An arginine on an exposed loop marks one edge of this site on the Lachnospiraceae sporulation initiation factor Spo0A C-terminal domain-containing protein. Beside it lies a largely hydrophobic helical surface, which an 86-residue minibinder covers with its first and third helices. All structures and binding outcomes here are computed predictions, and none has been measured experimentally.

Target sequence: MVPLSGSDVSAQDIEQLLRTLGASPVYAGFTPAVTALQYVLADQQLLTSLTTRLYPKVAESCEIALPCVERNIRTMIAVIWEKNQFLFQIVVGYRMTARPSVGDFLASLSTFLMYHPAKDWPDYLR

Starting binder: EEEEEEEEARRELEELFEEFADLYIEAKELASSGEPIDPSEFEELLEEAEDALERIFEFAQENGIPGYDSVDFLRWAIRMLERERQ

Modelled complex:
Amino acid sequence: MVPLSGSDVSAQDIEQLLRTLGASPVYAGFTPAVTALQYVLADQQLLTSLTTRLYPKVAESCEIALPCVERNIRTMIAVIWEKNQFLFQIVVGYRMTARPSVGDFLASLSTFLMYHPAKDWPDYLR
Amino acid sequence: EEEEEEEEARRELEELFEEFADLYIEAKELASSGEPIDPSEFEELLEEAEDALERIFEFAQENGIPGYDSVDFLRWAIRMLERERQ
Repeated sequence: MVPLSGSDVSAQDIEQLLRTLGASPVYAGFTPAVTALQYVLADQQLLTSLTTRLYPKVAESCEIALPCVERNIRTMIAVIWEKNQFLFQIVVGYRMTARPSVGDFLASLSTFLMYHPAKDWPDYLR
Repeated sequence: EEEEEEEEARRELEELFEEFADLYIEAKELASSGEPIDPSEFEELLEEAEDALERIFEFAQENGIPGYDSVDFLRWAIRMLERERQ
């Protein structure tokens, strides 16, 4: 199976996925996570350079302090895990024994977004 | 007191989601193995996952828990897995 290009995934698609997992714009990590996923979808190599390359780009785009990027996303992941950990595991397609790191979170969701185009999602997400 | 009942209902709902996740992921691993699979084994896992999903839906409705979006997503996941077989 051939994944979609990262440029075929809109910010709206990412936002809808995060909302399904229990996140929302009220969490400080929401916009940074959407932004991070956009960058990763455009350049997957950023997953191997989170602190040196990805987070600085997110911090600049969101106009927040660099240390806040990872902290805010991690806090949002904790909310998703507390509320919907098994739904998250269904999305990523494997069982997990602990809350994912920011890197694992971004890698797993970017993979889902590339292989499952939003046009095929349930109508209520659209 | 009501707060405790709400938390207990949500915890029980999470256990139902766990049951579904186990069945769904087992079916997904079977479909992704790359080996010929016994169609009846795959269909049995999907049937069990659908039964677990129905229990989730009934529990959420009986307890007035918001979560309809999650149930629709899980139904979609089952349909996607069925299409991957075909």

On binder helix 1, Glu18 and Asp22 form salt bridges with that arginine, target Arg95, while Phe20, Ala21 and Tyr24 gather around target Ile90. On helix 3, Phe73 and Trp76 cover the region around target Phe112. Each design is made from, and compared with, the best one so far, which I call the reference. Replacements are always in the binder.

## Design 1: F73L, M80R

Phe73 rests against target Leu87, Val91 and Phe112 and makes a backbone hydrogen bond to Tyr124; Met80 grazes target His116. Once F73L and M80R are introduced, the binder is predicted to become much weaker, and it has no reliable placement. Leucine may fill the hydrophobic patch too poorly in this setting, although neither replacement is tested alone.

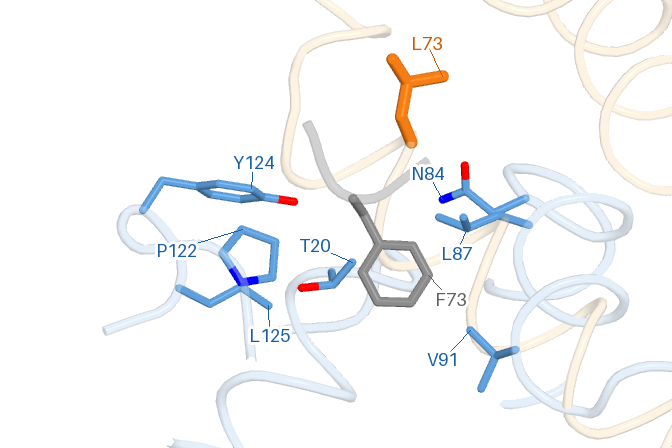
F73L laid onto the reference pose near target Leu87, Val91 and Tyr124, with the old side chain gray, the new one orange and target residues blue. Each close-up shows one of several predicted models, with close polar atoms joined by dashes; the text follows the consensus of the predictions, so the two can differ.

## Design 2: D72I, F73L, W76Y, E84D

Asp72 and Phe73 both contact target Tyr124, Trp76 spans target Phe112, His116 and Asp120 through Pro122, and Glu84 brushes target Met1 and His116. In the presence of these replacements, predicted binding appears greatly diminished. No dependable complex emerges, perhaps because both aromatic contacts shrink together.

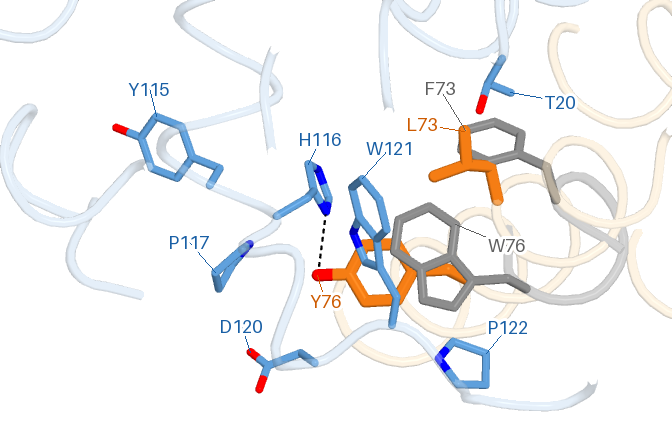
W76Y and F73L with target Thr20, His116, Trp121 and Pro122.

## Design 3: F17V, D22E, A77L

Phe17 and Ala77 only skim target Phe86 and Ile90, respectively, while Asp22 pairs with target Arg95. In this variant, the modelled interaction is strengthened, and it becomes the reference.

Val17 now sits against target Phe86, Glu22 keeps the salt bridge, and Leu77 lightly reaches target Ile90, Phe112 and His116, although binder Trp76 leaves Phe112. A better hydrophobic fit is plausible, but the credit cannot be divided.

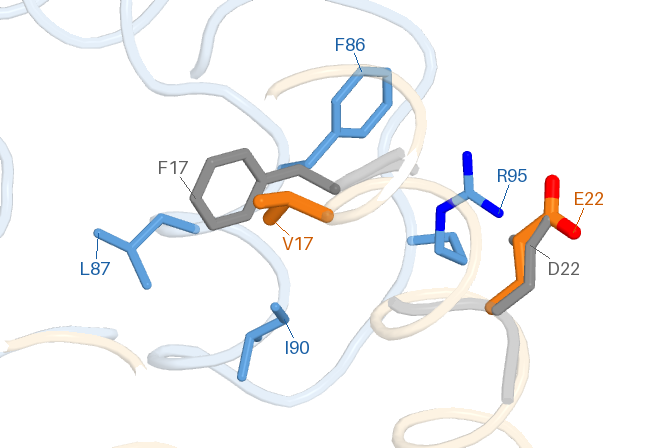
F17V and D22E with target Phe86, Ile90 and Arg95.

## Design 4: R10D, F20T, D72Y, L77I

Arg10 has no lasting partner, Phe20 lies on target Ile90, Asp72 holds target Tyr124, and Leu77 makes only light contacts. Once these replacements are introduced, predicted binding becomes far weaker, with no trustworthy pose. Threonine offers Ile90 much less nonpolar surface, and β-branched residues suit helices less well, so several causes are possible.

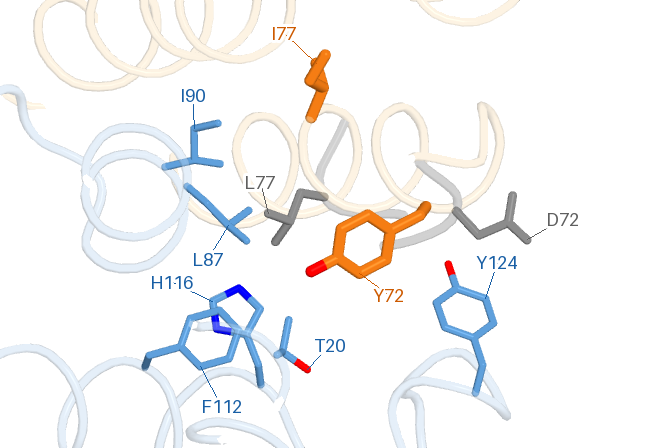
D72Y and L77I laid onto the reference pose near target Ile90, Phe112 and Tyr124.

## Design 5: E26D, W76Y

Glu26 makes no persistent contact. Trp76 lies against target His116, Asp120, Trp121 and Pro122, hydrogen bonding to the Asp120 backbone. In the presence of E26D and W76Y, predicted binding appears greatly enhanced, and both are carried forward.

Tyr76 keeps those neighbours but hydrogen bonds to His116 instead. Asp26 and Glu29 now form salt bridges with target Arg95, and Glu22 gains a backbone hydrogen bond to it. Binder Asp72 also reaches target Pro122, while Phe73 leaves target Val91. The acidic cluster around the arginine, the phenol's new bond, or both could explain the gain.

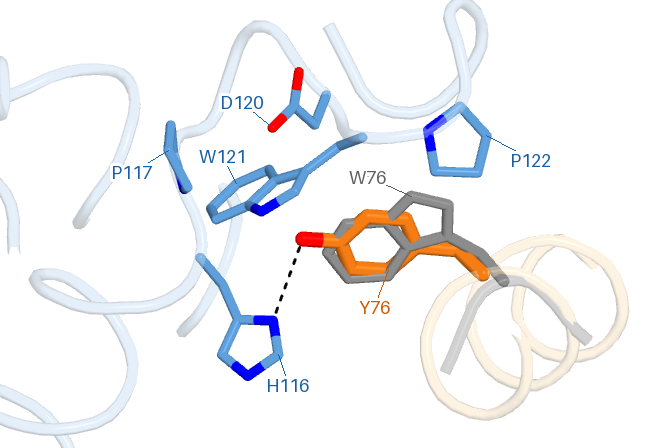
W76Y with target His116, Asp120, Trp121 and Pro122.

## Design 6: E18R, F20K, F73Y

Glu18 leans on target Phe86, Phe20 on target Ile90, and Phe73 on target Thr20, Phe112 and Leu125. In this variant, the computed interaction is severely weakened and the binder's position is uncertain. Bringing a charge and a hydroxyl onto hydrophobic surfaces probably carries a desolvation cost.

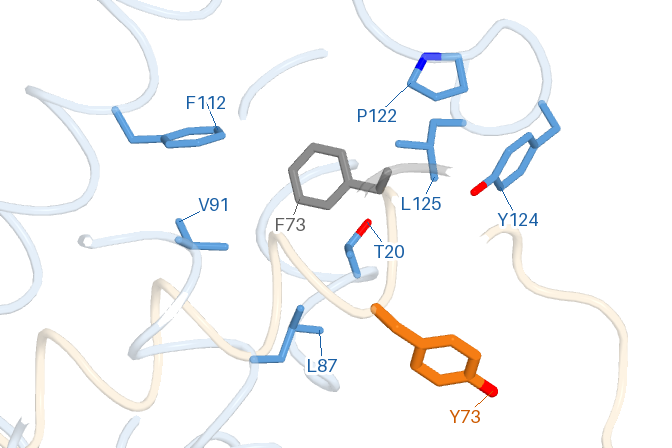
F73Y laid onto the reference pose near target Thr20, Phe112 and Leu125.

## Design 7: E18A, D26E, S70V, F73W

Glu18 contacts target Phe86, Asp26 pairs with target Arg95, Ser70 grazes target Tyr124, and Phe73 sits by target Phe112. Once all four are replaced, the binder is expected to be much weaker. Without a credible pose, I can only suggest that the indole is too bulky or that the longer acid upsets the arrangement around Arg95.

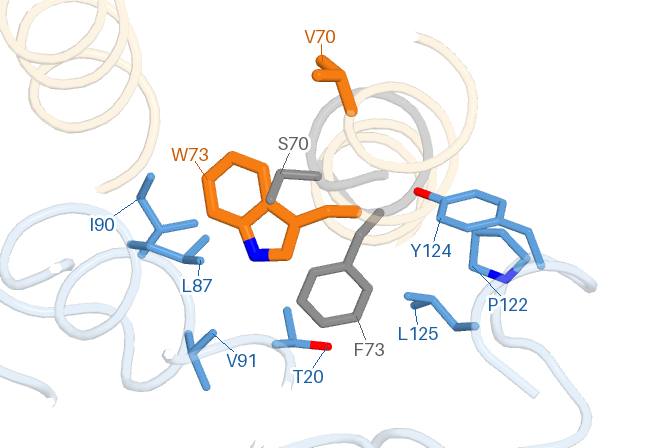
F73W and S70V laid onto the reference pose near target Thr20, Leu87 and Tyr124.

## Design 8: K28R, S70E

Lys28 lies over target Gly93, and Ser70 just reaches target Tyr124. In the presence of K28R and S70E, predicted binding appears unaffected, so the reference stands. Arg28 covers the same glycine, Glu70 makes only glancing contacts, and Phe73 regains target Val91. One long basic side chain seems to serve as well as the other.

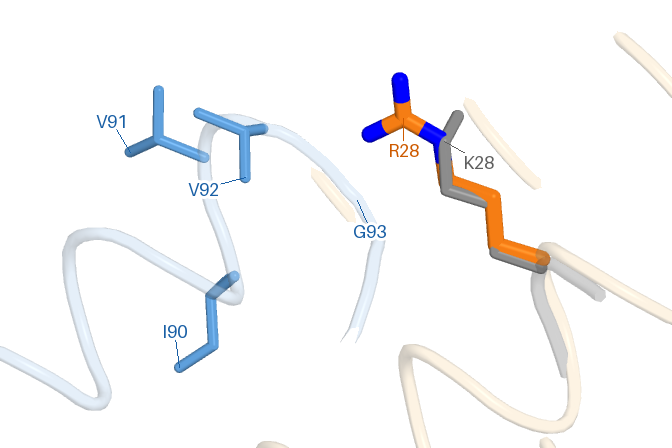
K28R with target Ile90 through Gly93.

## Design 9: F20M, S70Q, M80R, E82K

Phe20 rests on target Ile90, Ser70 skims target Tyr124, Met80 meets target His116, and Glu82 has no regular partner. In this variant, the predicted interaction is strengthened, giving a new reference.

Met20 retains Ile90. Gln70 hydrogen bonds to the backbone of target Thr20 and, along with binder Leu74, contacts target Leu87. Arg80 reaches target Met1 and hydrogen bonds to His116 and the Tyr115 backbone, while Lys82 remains unengaged. The long hydrogen-bond donors at 70 and 80 are likely contributors, though neither is isolated.

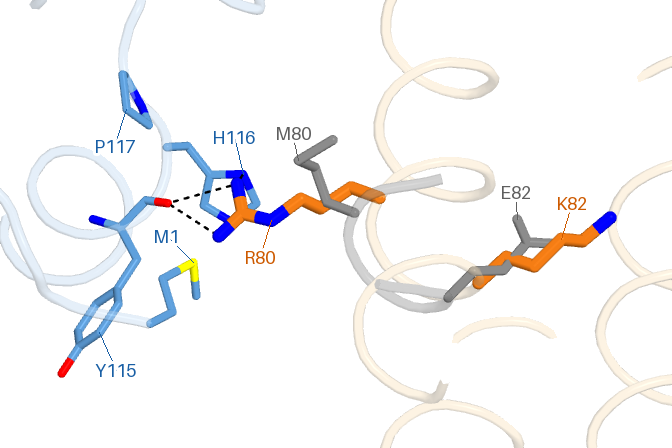
M80R and E82K with target Met1, Tyr115 and His116.

## Design 10: E14R, D72V, F73L

Glu14 brushes target Lys83 through Phe86, Asp72 lies on target Pro122 and Tyr124, and Phe73 now contacts target Leu17, Thr20, Phe112 and Trp121. Once these replacements are introduced, the modelled binder becomes neither tighter nor weaker, and they are not kept.

Leu73 retains only Trp121, but Val72 adds target Leu125, Gln70 bonds to target Asn84, and Leu77 settles against target His116. These gains may offset the missing ring.

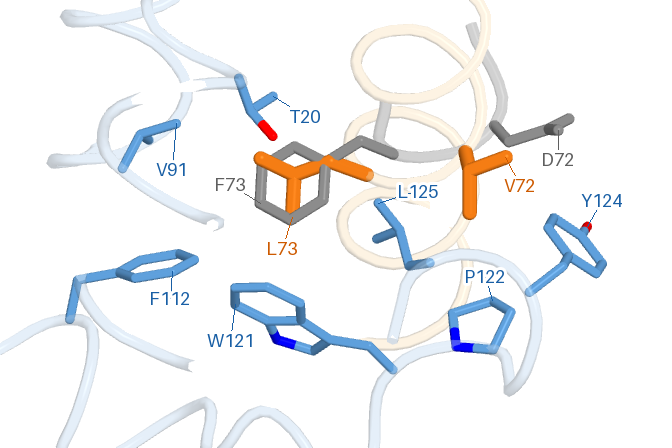
F73L and D72V with target Trp121, Pro122, Tyr124 and Leu125.

## Design 11: I25Y, F73V, L77I

Ile25 nestles against target Gln89, Tyr94 and Arg95, while Phe73 and Leu77 share target Phe112. In the presence of these replacements, computed binding appears sharply diminished, with no well-defined complex. Tyrosine may crowd the loop, and the β-branched residues may cover Phe112 poorly.

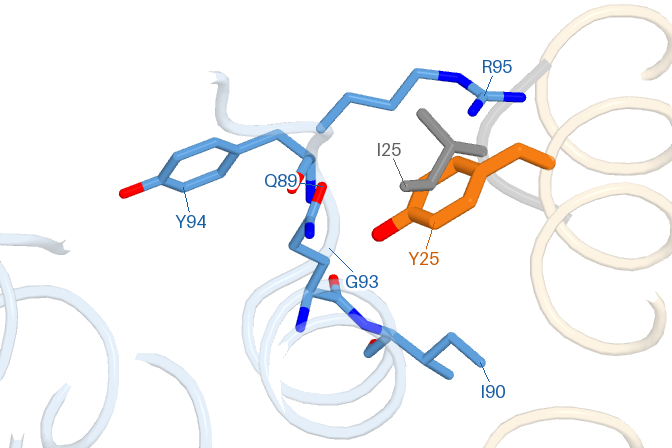
I25Y with target Gln89, Tyr94 and Arg95.

## Design 12: E18V, E22Y, I25N

Glu18 touches target Phe86, Glu22 makes its backbone hydrogen bond to target Arg95, and Ile25 fits against the same loop. In this variant, the predicted interaction is greatly weakened and the pose is unresolved. Helix 3 is unchanged, so losing acidic and nonpolar groups on helix 1 seems sufficient to undo the interface.

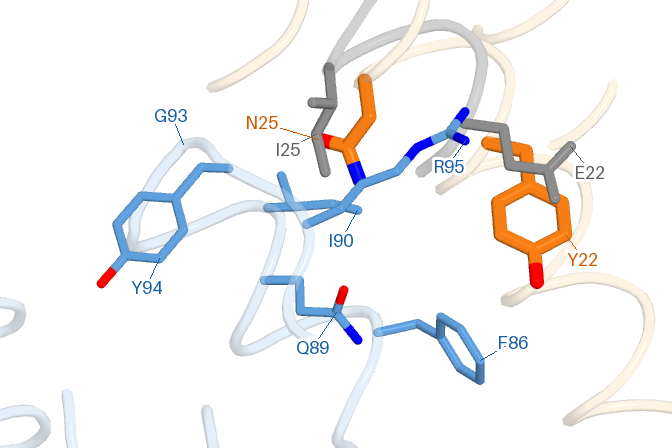
I25N and E22Y with target Phe86, Gln89, Tyr94 and Arg95.

## Design 13: E29Y, R80F

Glu29 pairs with target Arg95, and Arg80 hydrogen bonds to target Tyr115 and His116. Once E29Y and R80F are introduced, predicted affinity stays about the same, and the reference is retained.

Those polar contacts disappear, but Phe80 still lies against target Met1 and His116, Ile25 picks up target Gly93, and Gln70 bonds to target Asn84. The lost interactions seem either dispensable or compensated.

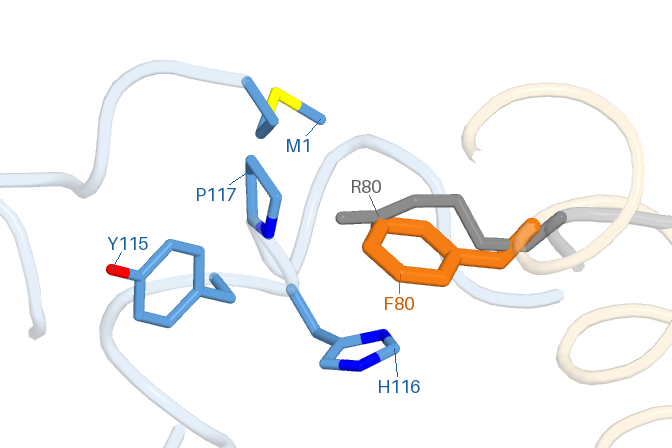
R80F with target Met1, Tyr115 and His116.

## Design 14: E22G, Y24L

Glu22 has a backbone hydrogen bond to target Arg95, and Tyr24 covers target Ile90. In the presence of E22G and Y24L, modelled binding appears strongly diminished. Both contacts survive, so they do not explain the loss. Glycine may destabilize the helix and remove useful charge, or leucine may bury less surface.

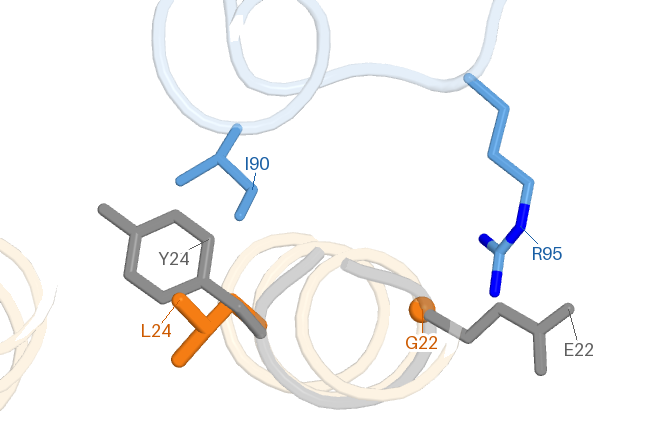
E22G and Y24L with target Ile90 and Arg95.

## Design 15: R10Q, D26F, L74W

Arg10 is unengaged, Asp26 pairs with target Arg95, and Leu74 sits on target Leu87 and Ile90. In this variant, the computed interaction is much weakened.

Trp74 extends to target Thr20 and Val91, but Gln70 loses its bond to Thr20. Positions 26 and 29 both lose their salt bridges to Arg95, while Glu22 trades its backbone bond for one. Extra hydrophobic contact apparently does not repay the disturbed polar network.

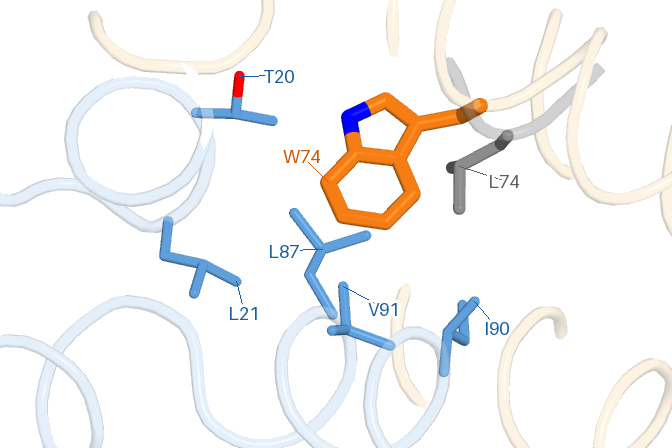
L74W with target Thr20, Leu87, Ile90 and Val91.

## Design 16: R10Q, E14Y, Q70F, F73L

Arg10 and Glu14 make little or no contact, whereas Gln70 bonds to the backbone of target Thr20 and Phe73 fills the neighbouring patch. Once these replacements are introduced, the binder is predicted to become far weaker and cannot be placed reliably. Phe70 cannot make glutamine's hydrogen bonds, which may have helped accommodate Leu73 in design 10.

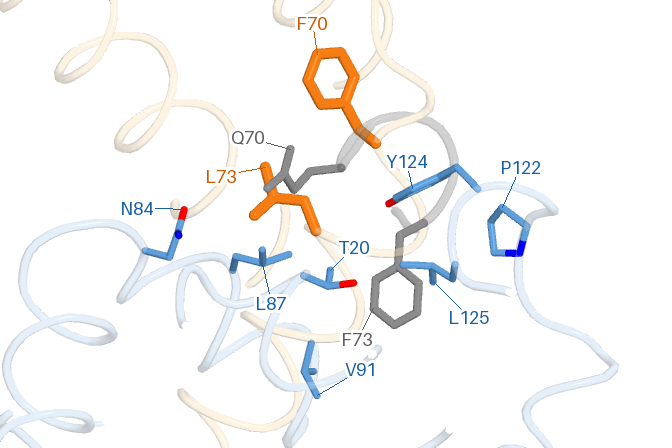
F73L and Q70F laid onto the reference pose near target Thr20, Asn84 and Leu87.

## Design 17: E14H, K28M

Glu14 skirts target Lys83 through Phe86, and Lys28 covers target Gly93. In the presence of E14H and K28M, predicted binding appears diminished. His14 settles against Phe86, but Met28 hardly reaches Gly93. Loosening that loop contact, or losing either charge, may outweigh the new packing.

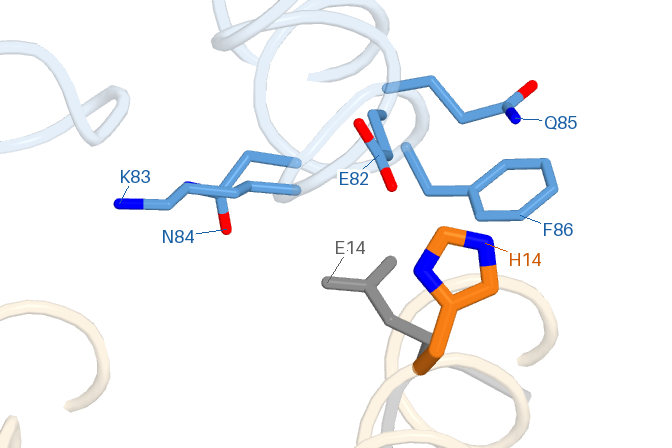
E14H with target Glu82 through Phe86.

## Design 18: R10Y, D69M, E84L

Arg10 and Glu84 have no stable target partners, while Asp69 lies against target Tyr124 and makes a backbone hydrogen bond to it. In this variant, the predicted interaction is preserved, and the reference stays. Met69 keeps the packing without the bond, and Tyr10 and Leu84 remain unengaged, suggesting that these positions are tolerant.

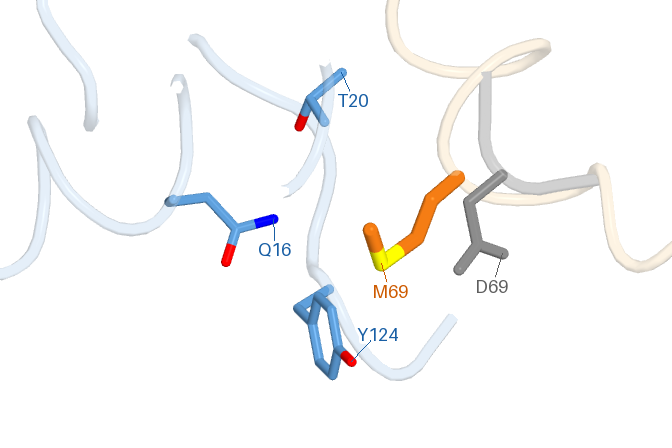
D69M with target Gln16, Thr20 and Tyr124.

## What the predictions favor

The best overall is design 9, predicted to bind far better than the starting binder. It carries F17V, F20M, D22E, E26D, S70Q, W76Y, A77L, M80R and E82K.

Final binder: EEEEEEEEARRELEELVEEMAELYIDAKELASSGEPIDPSEFEELLEEAEDALERIFEFAQENGIPGYDQVDFLRYLIRRLKRERQ

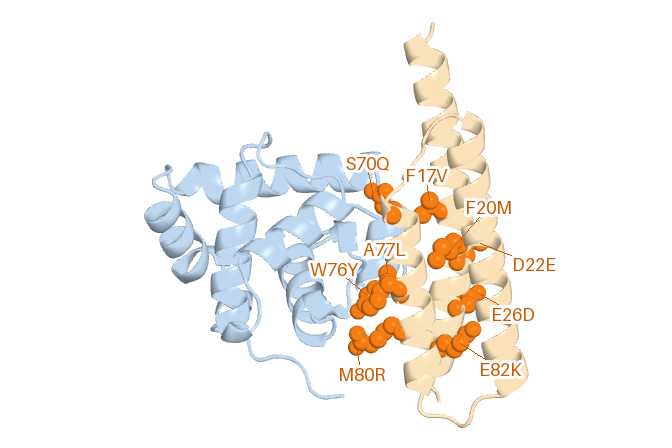
The final complex, with the target pale blue, the binder pale orange and side chains that differ from the start as orange spheres.

On binder helix 1, the predictions favor a nonpolar face of Val17, Met20, Ala21 and Tyr24 over target Phe86 and Ile90. Against the adjoining loop they favor Ile25, a long basic residue at 28, and acids at 22 and 26 near target Arg95. The acid at 29 seems more negotiable.

On helix 3, they favor Gln70 bonding to the target Thr20 backbone, and Phe73, Leu74 and Leu77 covering the surface around target Leu87, Ile90 and Phe112. Target His116 is well served by Tyr76 and a large side chain at 80, either arginine or phenylalanine.

Because the replacements come in groups, these preferences remain inferences. The predictions argue against polar residues at 20 or 25, glycine at 22, and stripping away the acids at 22 and 26. Position 73 deserves particular care: every design that changes it fares far worse, except one in which leucine is accompanied by new contacts nearby.